The target is large ribosomal subunit protein bL27 from Bacteria candidate phyla, possibly just one domain of it. Its site is mostly loops, with exposed aromatic rings among many lysines and arginines.

Target sequence: MARTVAAGSVVTSSNVPGKRLGVKKYEGEMVRSGNIILRQRGSVFHPGKNTYMSKDFTIHANTNGKVKFRKMSGYKRGQYYVDVVESV

The binder is a nanobody that starts as: QVQLQESGGGLVQAGGSLRLSCAASGNVSSILLAGWYRQAPGKEREFVAGIYGDDTKYADSVKGRFTISRDNAKNTVYLQMNSLKPEDTAVYYCAALFRGETGMYWGQGTQVTVSS

The two are predicted to dock like this:
């Protein structure tokens, strides 16, 4: 019982500022290469055009541009790609 | 066809308050994420506020004055605007991503005018 509720297995006090889950850049917002677009616990959002996902599921911009969300088609229903679209 | 319709805009004196509403027409699933945007004359449309689950984000220019919220039962998004300033004058647009839909949907906009 003590092992299942040990502080190490339930880390409620380790929410570090800057690592809060959520959307950091919404549709149409400008980003620069390397900027964090969103933090998530799992992969509700997937990296699309000009984005990449780190090991902690954070999605980053891979170029400068505007954020765009689009639905994944076919085999990944209920999930979305996050793109960065370069502005003309 | 799904459309978003904003309401609650109008003319208000500086220091006043308005509450904008954004309702979807048609049969849509629940909102995954939503935001409010604004466009002043001669300027590009800018992000104002966003909501994703319980997480919210605000543009620096509106933090502490504006509050985004939603009513899950009505599939409606709100923007409570307090302590309004003349620089808040703009057409306000809502945008939402609905579960099962192909992309962001945008409203037609509602005018907010703040007189000094």
């Amino acid at each position: 019982m003590a092992r299942t509720v040990a502080a190490g297995s339930v880390v409620t006090s380790s929410n570090v500022p800057g690592k809060r889950l959520g959307v950091k850049k919404y549709e149409g917002e400008m980003v620069r290469s390397g900027n964090i677009i969103l933090r998530q616990r799992g992969s509700v959002f997937h990296p699309g055009k000009n984005t990449y996902m780190s090991k902690d599921f954070t999605i980053h911009a891979n170029t400068n541009g505007k954020v765009k969300f689009r639905k994944m088609s076919g085999y990944k229903r209920g999930q979305y790609y996050v793109d960065v679209v370069e502005s003309v | 066809q799904v459309q978003l319709q904003e309401s609650g805009g109008g003319l208000v004196q500086a220091g006043g308050s308005l509450r904008l509403s954004c309702a979807a027409s048609g049969n849509v699933s629940s909102i995954l994420l939503a935001g409010w945007y604004r466009q002043a004359p001669g300027k590009e449309r800018e992000f104002v506020a966003g909501i994703y689950g319980d997480d919210t984000k605000y543009a620096d220019s509106v933090k502490g004055r504006f509050t985004i919220s939603r009513d899950n039962a009505k599939n409606t998004v709100y923007l409570q605007m307090n302590s309004l300033k003349p620089e808040d004058t703009a057409v306000y647009y809502c945008a939402a991503l609905f579960r099962g839909e192909t992309g962001m949907y945008w409203g037609q906009g509602t005018q907010v005018t703040v007189s000094s």

Residues are numbered sequentially along each chain, not by an antibody scheme. All structures and outcomes come from computation, and none is measured in the laboratory. Each step is compared with the parent sequence, the best design up to that point.

## Step 1: positions 57 and 100

Q: What does p.Lys57Tyr + p.Gly100Leu do? In the binder's CDR2, Lys57 forms a salt bridge with target Glu29, hydrogen-bonds to the Lys24 backbone and lies against Lys24 and Tyr26. In CDR3, the Gly100 backbone hydrogen-bonds to target Tyr80.

A: Predicted affinity falls sharply, and the binder cannot be placed reliably. Losing the salt bridge or glycine's flexibility could each be responsible.

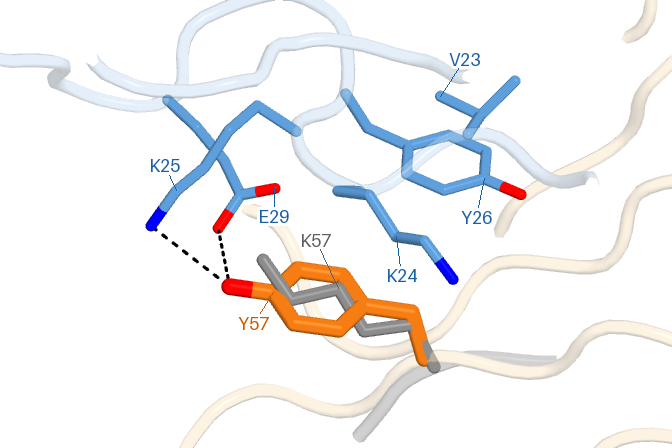
Binder change p.Lys57Tyr, with the old side chain gray, the new one orange and target residues, including Lys24, Tyr26 and Glu29, blue. The close-ups each come from a single predicted structure, whose polar contacts are dashed; the text follows the consensus of the predictions, so the two can differ.

## Step 2: positions 100 and 101

Q: How does p.Gly100Lys + p.Glu101Arg fare? Binder Gly100 has its backbone bond to target Tyr80, while binder Glu101 only grazes target Lys71 and Tyr80.

A: The predicted effect is positive, and this becomes the parent sequence. Lys100 finds no lasting partner, and the Arg101 backbone now bonds to target Tyr80. Binder Leu97 gains contact with target Phe69. The loop may settle more favorably, but neither change can be credited alone.

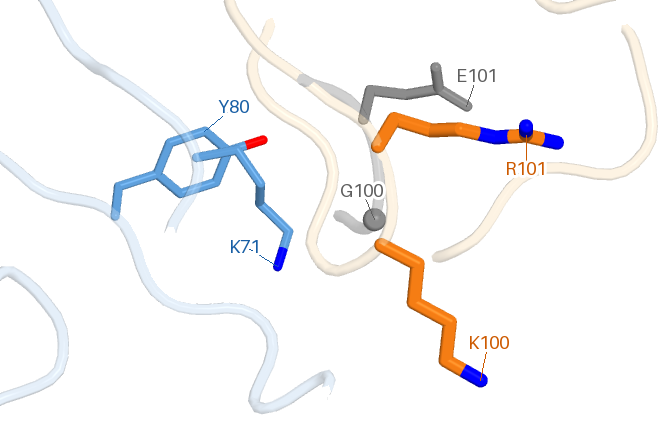
Changes p.Gly100Lys + p.Glu101Arg near target Lys71 and Tyr80.

## Step 3: position 104

Q: Binder Met104, in CDR3, rests against target Glu27. What follows from p.Met104Leu?

A: Predicted affinity rises, and the change is kept. Leu104 also rests against Glu27, while binder Leu33 loses contact with target Phe69. The contacts do not explain the gain, though the less flexible leucine may cost less to hold in place.

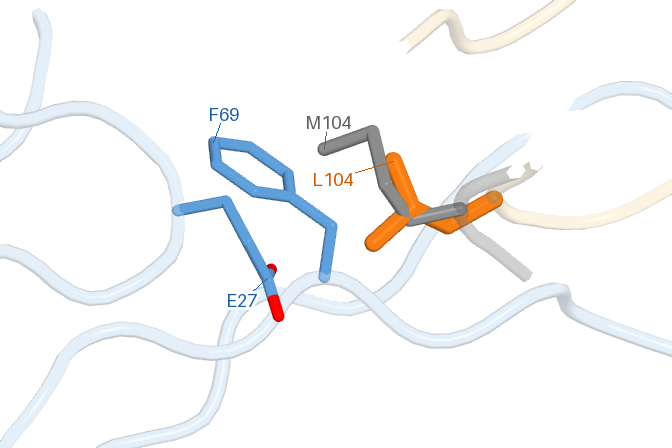
Change p.Met104Leu with target Glu27 and Phe69.

## Step 4: position 52

Q: What about p.Tyr52Lys, which replaces a CDR2 ring lying against target Val23 and Phe45?

A: The predicted effect is strongly negative. Lys52 still meets target Val23 and makes a backbone hydrogen bond to Tyr26, but loses Phe45. A charged, flexible chain probably covers this hydrophobic patch poorly.

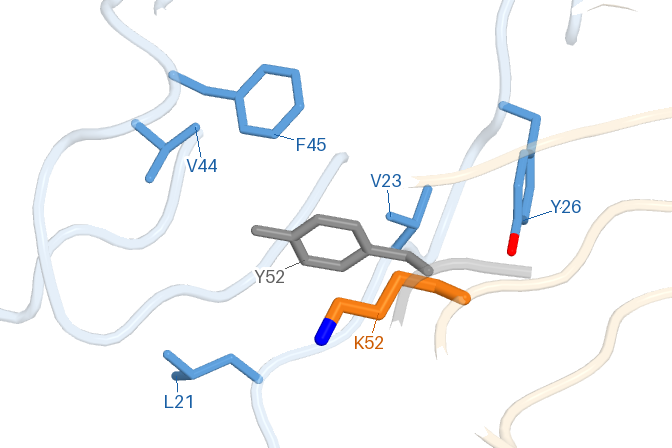
Change p.Tyr52Lys beside target Val23, Tyr26 and Phe45.

## Step 5: positions 33 and 103

Q: Binder Leu33, in CDR1, contacts target Tyr26, and Gly103, in CDR3, skims target Lys71 and Tyr80. What does p.Leu33Phe + p.Gly103Trp bring?

A: Predicted affinity falls steeply. Phe33 reaches target Tyr26, Phe45 and Phe69, but Trp103 makes no stable contact. Binder Asp55 loses its bond to target Val23, and binder Leu97 parts from target Phe69. The added bulk may displace neighboring contacts.

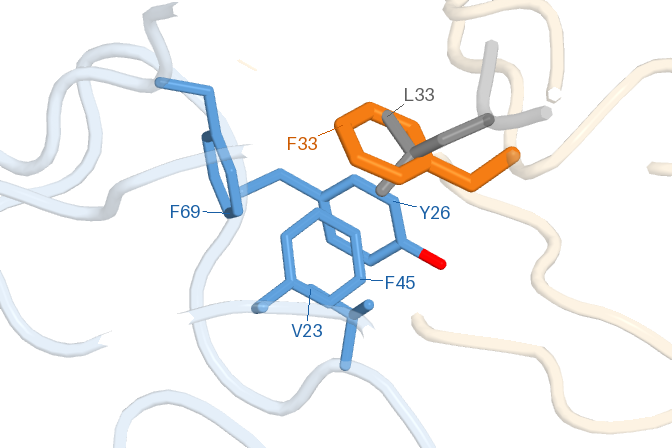
Change p.Leu33Phe among target Tyr26, Phe45 and Phe69.

## Step 6: positions 97 and 101

Q: What happens with p.Leu97Ile + p.Arg101Glu in CDR3? Leu97 nestles among target Phe45, Phe69 and Tyr80, whereas Arg101 has no consistent contact in this parent sequence.

A: The predicted effect is negative. Ile97 keeps target Phe69 and Tyr80 but loses Phe45, and the Glu101 backbone bonds to Tyr80. Either the reduced packing or the charge reversal could matter.

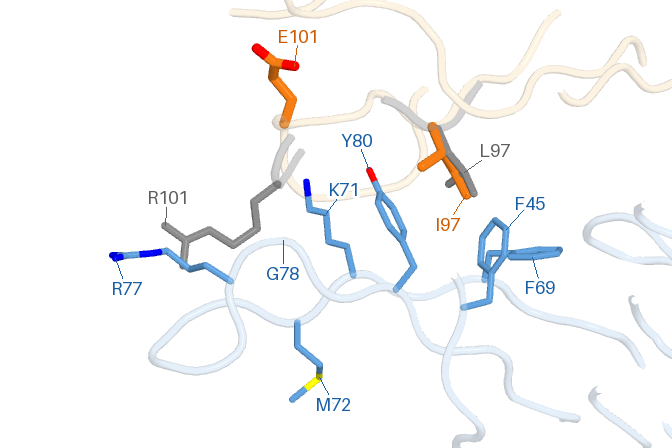
Changes p.Leu97Ile + p.Arg101Glu with target Phe45, Phe69, Lys71 and Tyr80.

## Step 7: position 101

Q: Binder Arg101 lacks a regular partner on the target. What does p.Arg101Gln do by itself?

A: Predicted affinity falls, although the Gln101 backbone bonds to target Tyr80. Arginine is thus preferred to glutamine for a reason the contacts do not reveal.

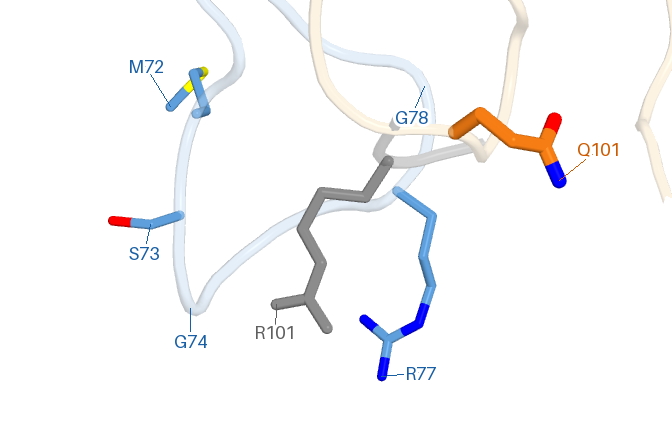
Change p.Arg101Gln near target Met72, Arg77 and Gly78.

## Step 8: positions 51 and 98

Q: Binder Ile51 (CDR2) and Phe98 (CDR3) hydrogen-bond through their backbones to target Tyr26 and Tyr80, respectively. How does p.Ile51Val + p.Phe98Ile compare?

A: Its predicted effect is negative, though both bonds persist. The smaller side chains may support the binder's own loops less well.

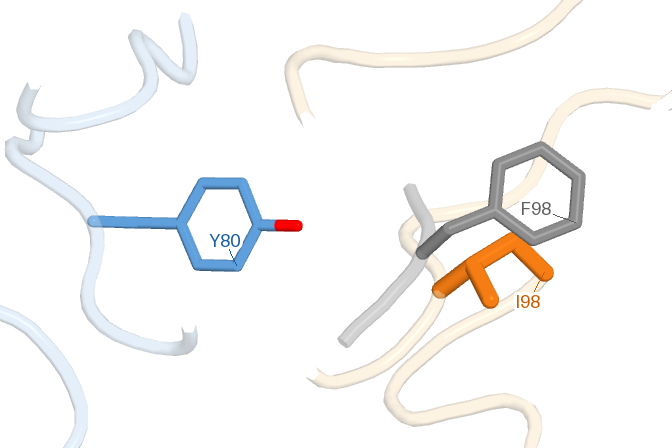
Change p.Phe98Ile beside target Tyr80.

## Step 9: positions 32 and 101

Q: What comes of p.Leu32Lys + p.Arg101Ser? Leu32, in CDR1, touches target Val44, Phe45 and Tyr80, while binder Arg101 has no settled contact.

A: Predicted affinity falls. Lys32 retains only target Tyr80, Ser101 brushes target Lys71, and binder Asp55 loses its bond to target Val23. A charge probably suits this hydrophobic patch poorly, but removing Arg101 may also contribute.

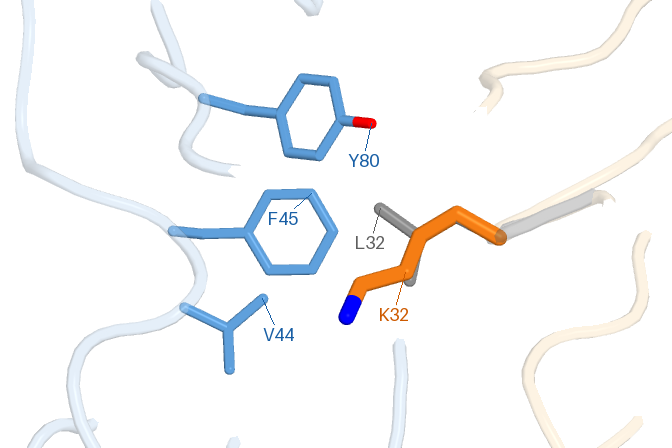
Change p.Leu32Lys with target Val44, Phe45 and Tyr80.

## Step 10: positions 34 and 104

Q: Binder Ala34, in CDR1, scarcely reaches target Tyr26, and binder Leu104 lies against target Glu27. What is the effect of p.Ala34Met + p.Leu104Met?

A: It is predicted to be negative. Both methionines make much the same contacts as their predecessors. Undoing step 3 may be explanation enough, so the role of Met34 is unclear.

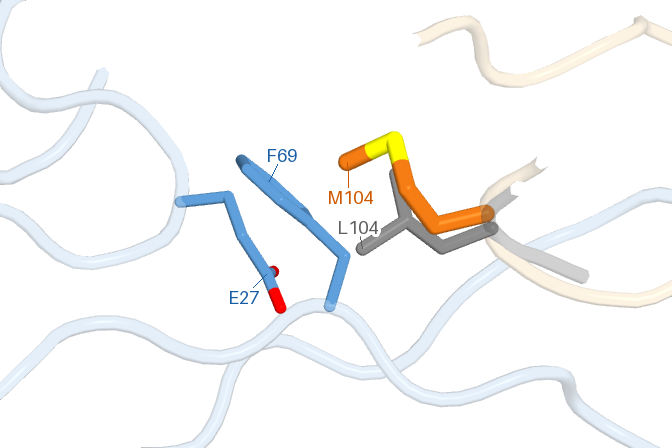
Change p.Leu104Met with target Glu27 and Phe69.

## Step 11: position 50

Q: What does p.Gly50Ala do in CDR2, where the glycine makes only marginal contact with target Tyr26?

A: Predicted affinity falls sharply, and no reliable binding arrangement emerges. There may be no room for even a methyl group near Tyr26, or the binder's backbone may need glycine's freedom.

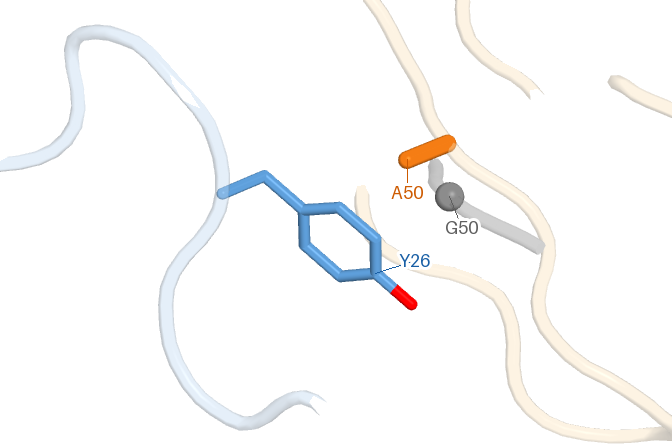
Change p.Gly50Ala beside target Tyr26.

## Step 12: positions 97 and 100

Q: How does p.Leu97Ile + p.Lys100Gly fare? Binder Leu97 contacts target Phe45, Phe69 and Tyr80, and binder Lys100 just grazes target Gly78.

A: Predicted affinity rises, giving a new parent sequence. Ile97 keeps target Phe69 and Tyr80, while the Gly100 backbone hydrogen-bonds to Tyr80 and the target's Lys76 backbone. Binder Thr102 gains packing and a hydrogen bond with target Met72. Restoring glycine plausibly lets CDR3 fit more closely, although the two changes are not tested separately.

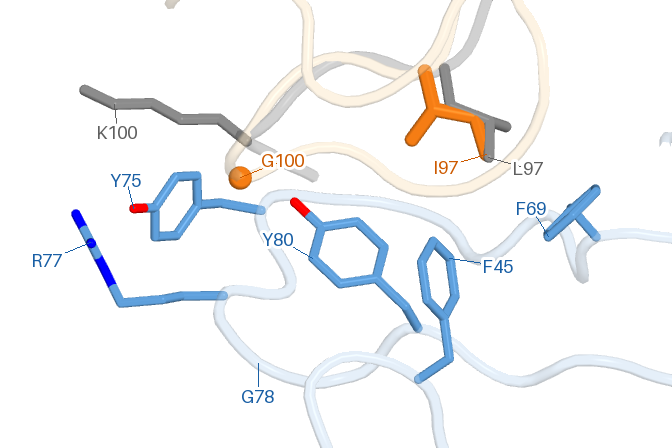
Changes p.Leu97Ile + p.Lys100Gly with target Phe45, Phe69, Gly78 and Tyr80.

## Step 13: positions 98 and 103

Q: The backbones of binder Phe98 and Gly103 bond to target Tyr80 and the Arg70 backbone, respectively. What follows from p.Phe98Leu + p.Gly103Lys?

A: The predicted effect is strongly negative. Leu98 keeps its bond, but Lys103 loses target Arg70 and merely brushes Lys71. Binder Thr102 loses target Met72, and binder Gly100 its bond to Tyr80. A side chain at 103 may distort the loop, consistent with step 5, though both steps include a second change.

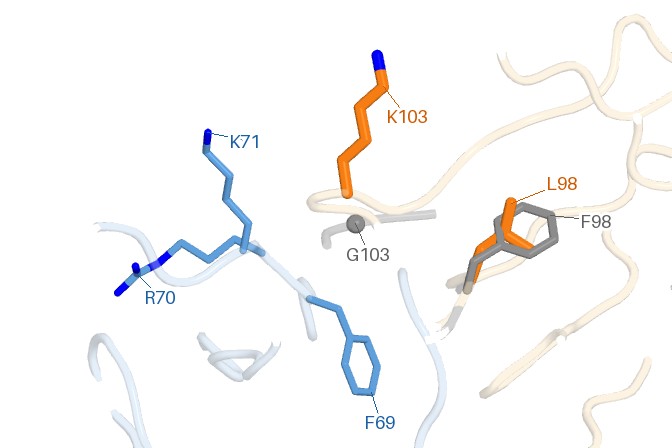
Changes p.Phe98Leu + p.Gly103Lys with target Phe69, Arg70 and Lys71.

## Step 14: positions 98 and 102

Q: What about p.Phe98Tyr + p.Thr102Gln? Binder Phe98 has its backbone bond to target Tyr80. Binder Thr102 hydrogen-bonds to the target's Met72 backbone and sits against Met72, Lys76 and Tyr80.

A: Predicted affinity falls steeply. Tyr98 keeps the backbone bond, but Gln102 contacts only target Lys71, and binder Gly103 loses its bond to target Arg70. Glutamine may be too long for threonine's niche, though Tyr98 could share the cost.

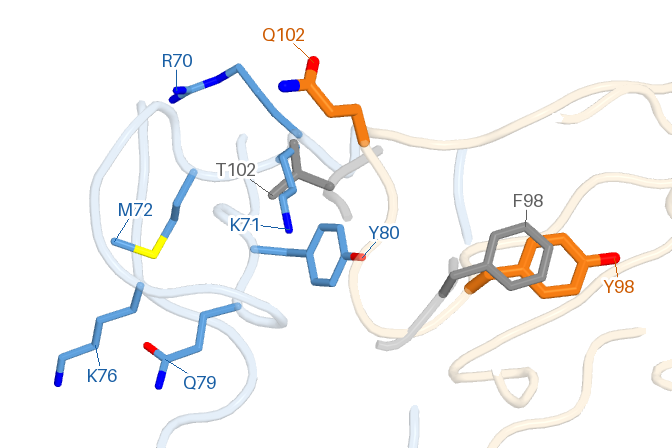
Changes p.Phe98Tyr + p.Thr102Gln near target Lys71, Met72, Lys76 and Tyr80.

## Step 15: position 55

Q: Binder Asp55, in CDR2, forms a salt bridge with target Arg20, touches Gly22 and hydrogen-bonds to the Val23 backbone. What does p.Asp55Tyr do?

A: A large negative effect is predicted. Tyr55 lies against target Leu21 and Gly22, but both polar interactions vanish. The ring's packing apparently cannot replace the carboxylate.

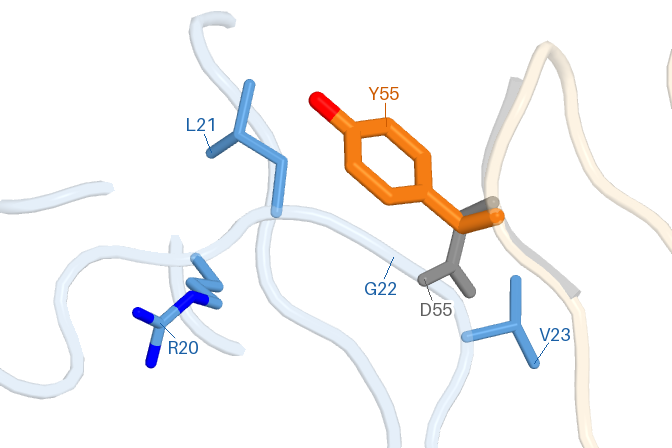
Change p.Asp55Tyr beside target Arg20, Leu21, Gly22 and Val23.

## Step 16: positions 52 and 105

Q: What results from p.Tyr52Lys + p.Tyr105Phe? Binder Tyr52 covers target Val23 and Phe45, and Tyr105, in CDR3, hardly meets target Lys71.

A: Predicted affinity falls sharply, leaving no dependable model of the complex. Lys52 is the likely cause, given its effect alone in step 4.

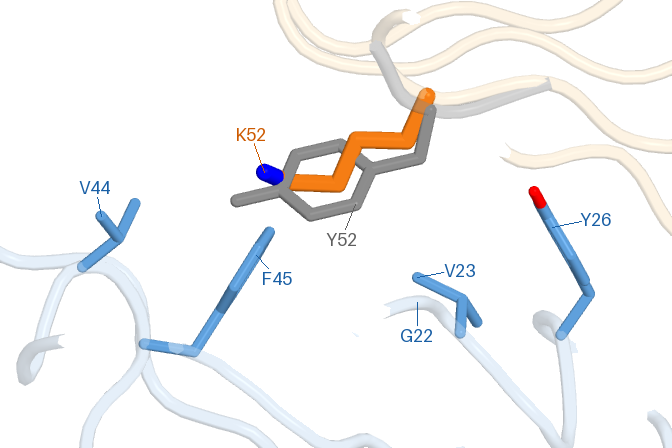
Change p.Tyr52Lys, laid onto the parent sequence's pose, with target Val23, Tyr26 and Phe45.

## The resulting design

The best design overall comes from step 12: QVQLQESGGGLVQAGGSLRLSCAASGNVSSILLAGWYRQAPGKEREFVAGIYGDDTKYADSVKGRFTISRDNAKNTVYLQMNSLKPEDTAVYYCAAIFRGRTGLYWGQGTQVTVSS

It carries p.Leu97Ile + p.Glu101Arg + p.Met104Leu, with position 100 back to glycine. Its predicted affinity is far above that of the start, and its interface is modelled with confidence.

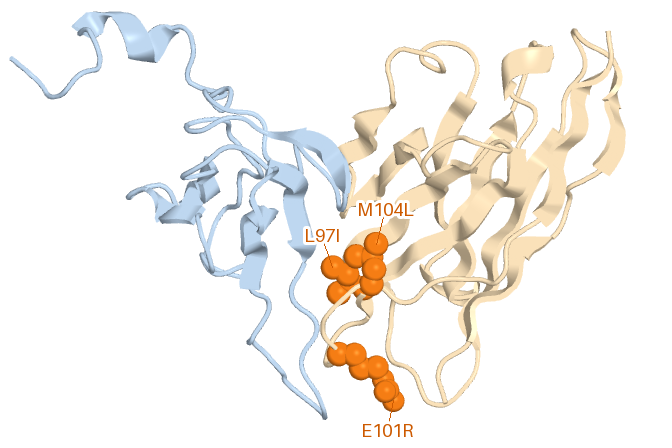
The whole final complex, with the target pale blue, the binder pale orange and side chains that differ from the start as orange spheres.

## What the target wants

The predictions favor hydrophobic side chains against the target's aromatic residues Tyr26, Phe45, Phe69 and Tyr80, supplied by binder Leu32, Leu33, Phe47, Tyr52, Ile97 and Leu104. Around these they favor complementary charges: binder Asp55, Lys57 and framework Glu44 pair with target Arg20, Glu29 and Lys66, respectively. Framework Tyr37 adds a hydrogen bond to the target's Glu27 backbone, though no framework position is varied.

In CDR3, they favor small residues that allow hydrogen bonds to the target's backbone: Gly100, Thr102 and Gly103 meet target Lys76, Met72 and Arg70. Arginine is preferred to glutamine at binder position 101, and leucine to methionine at 104.

The clearest things to avoid in the binder are alanine at 50, lysine at 52 and tyrosine at 55. Paired changes also argue, less directly, against charge at 32, bulk at 33, 102 or 103, and replacing Lys57 or Phe98.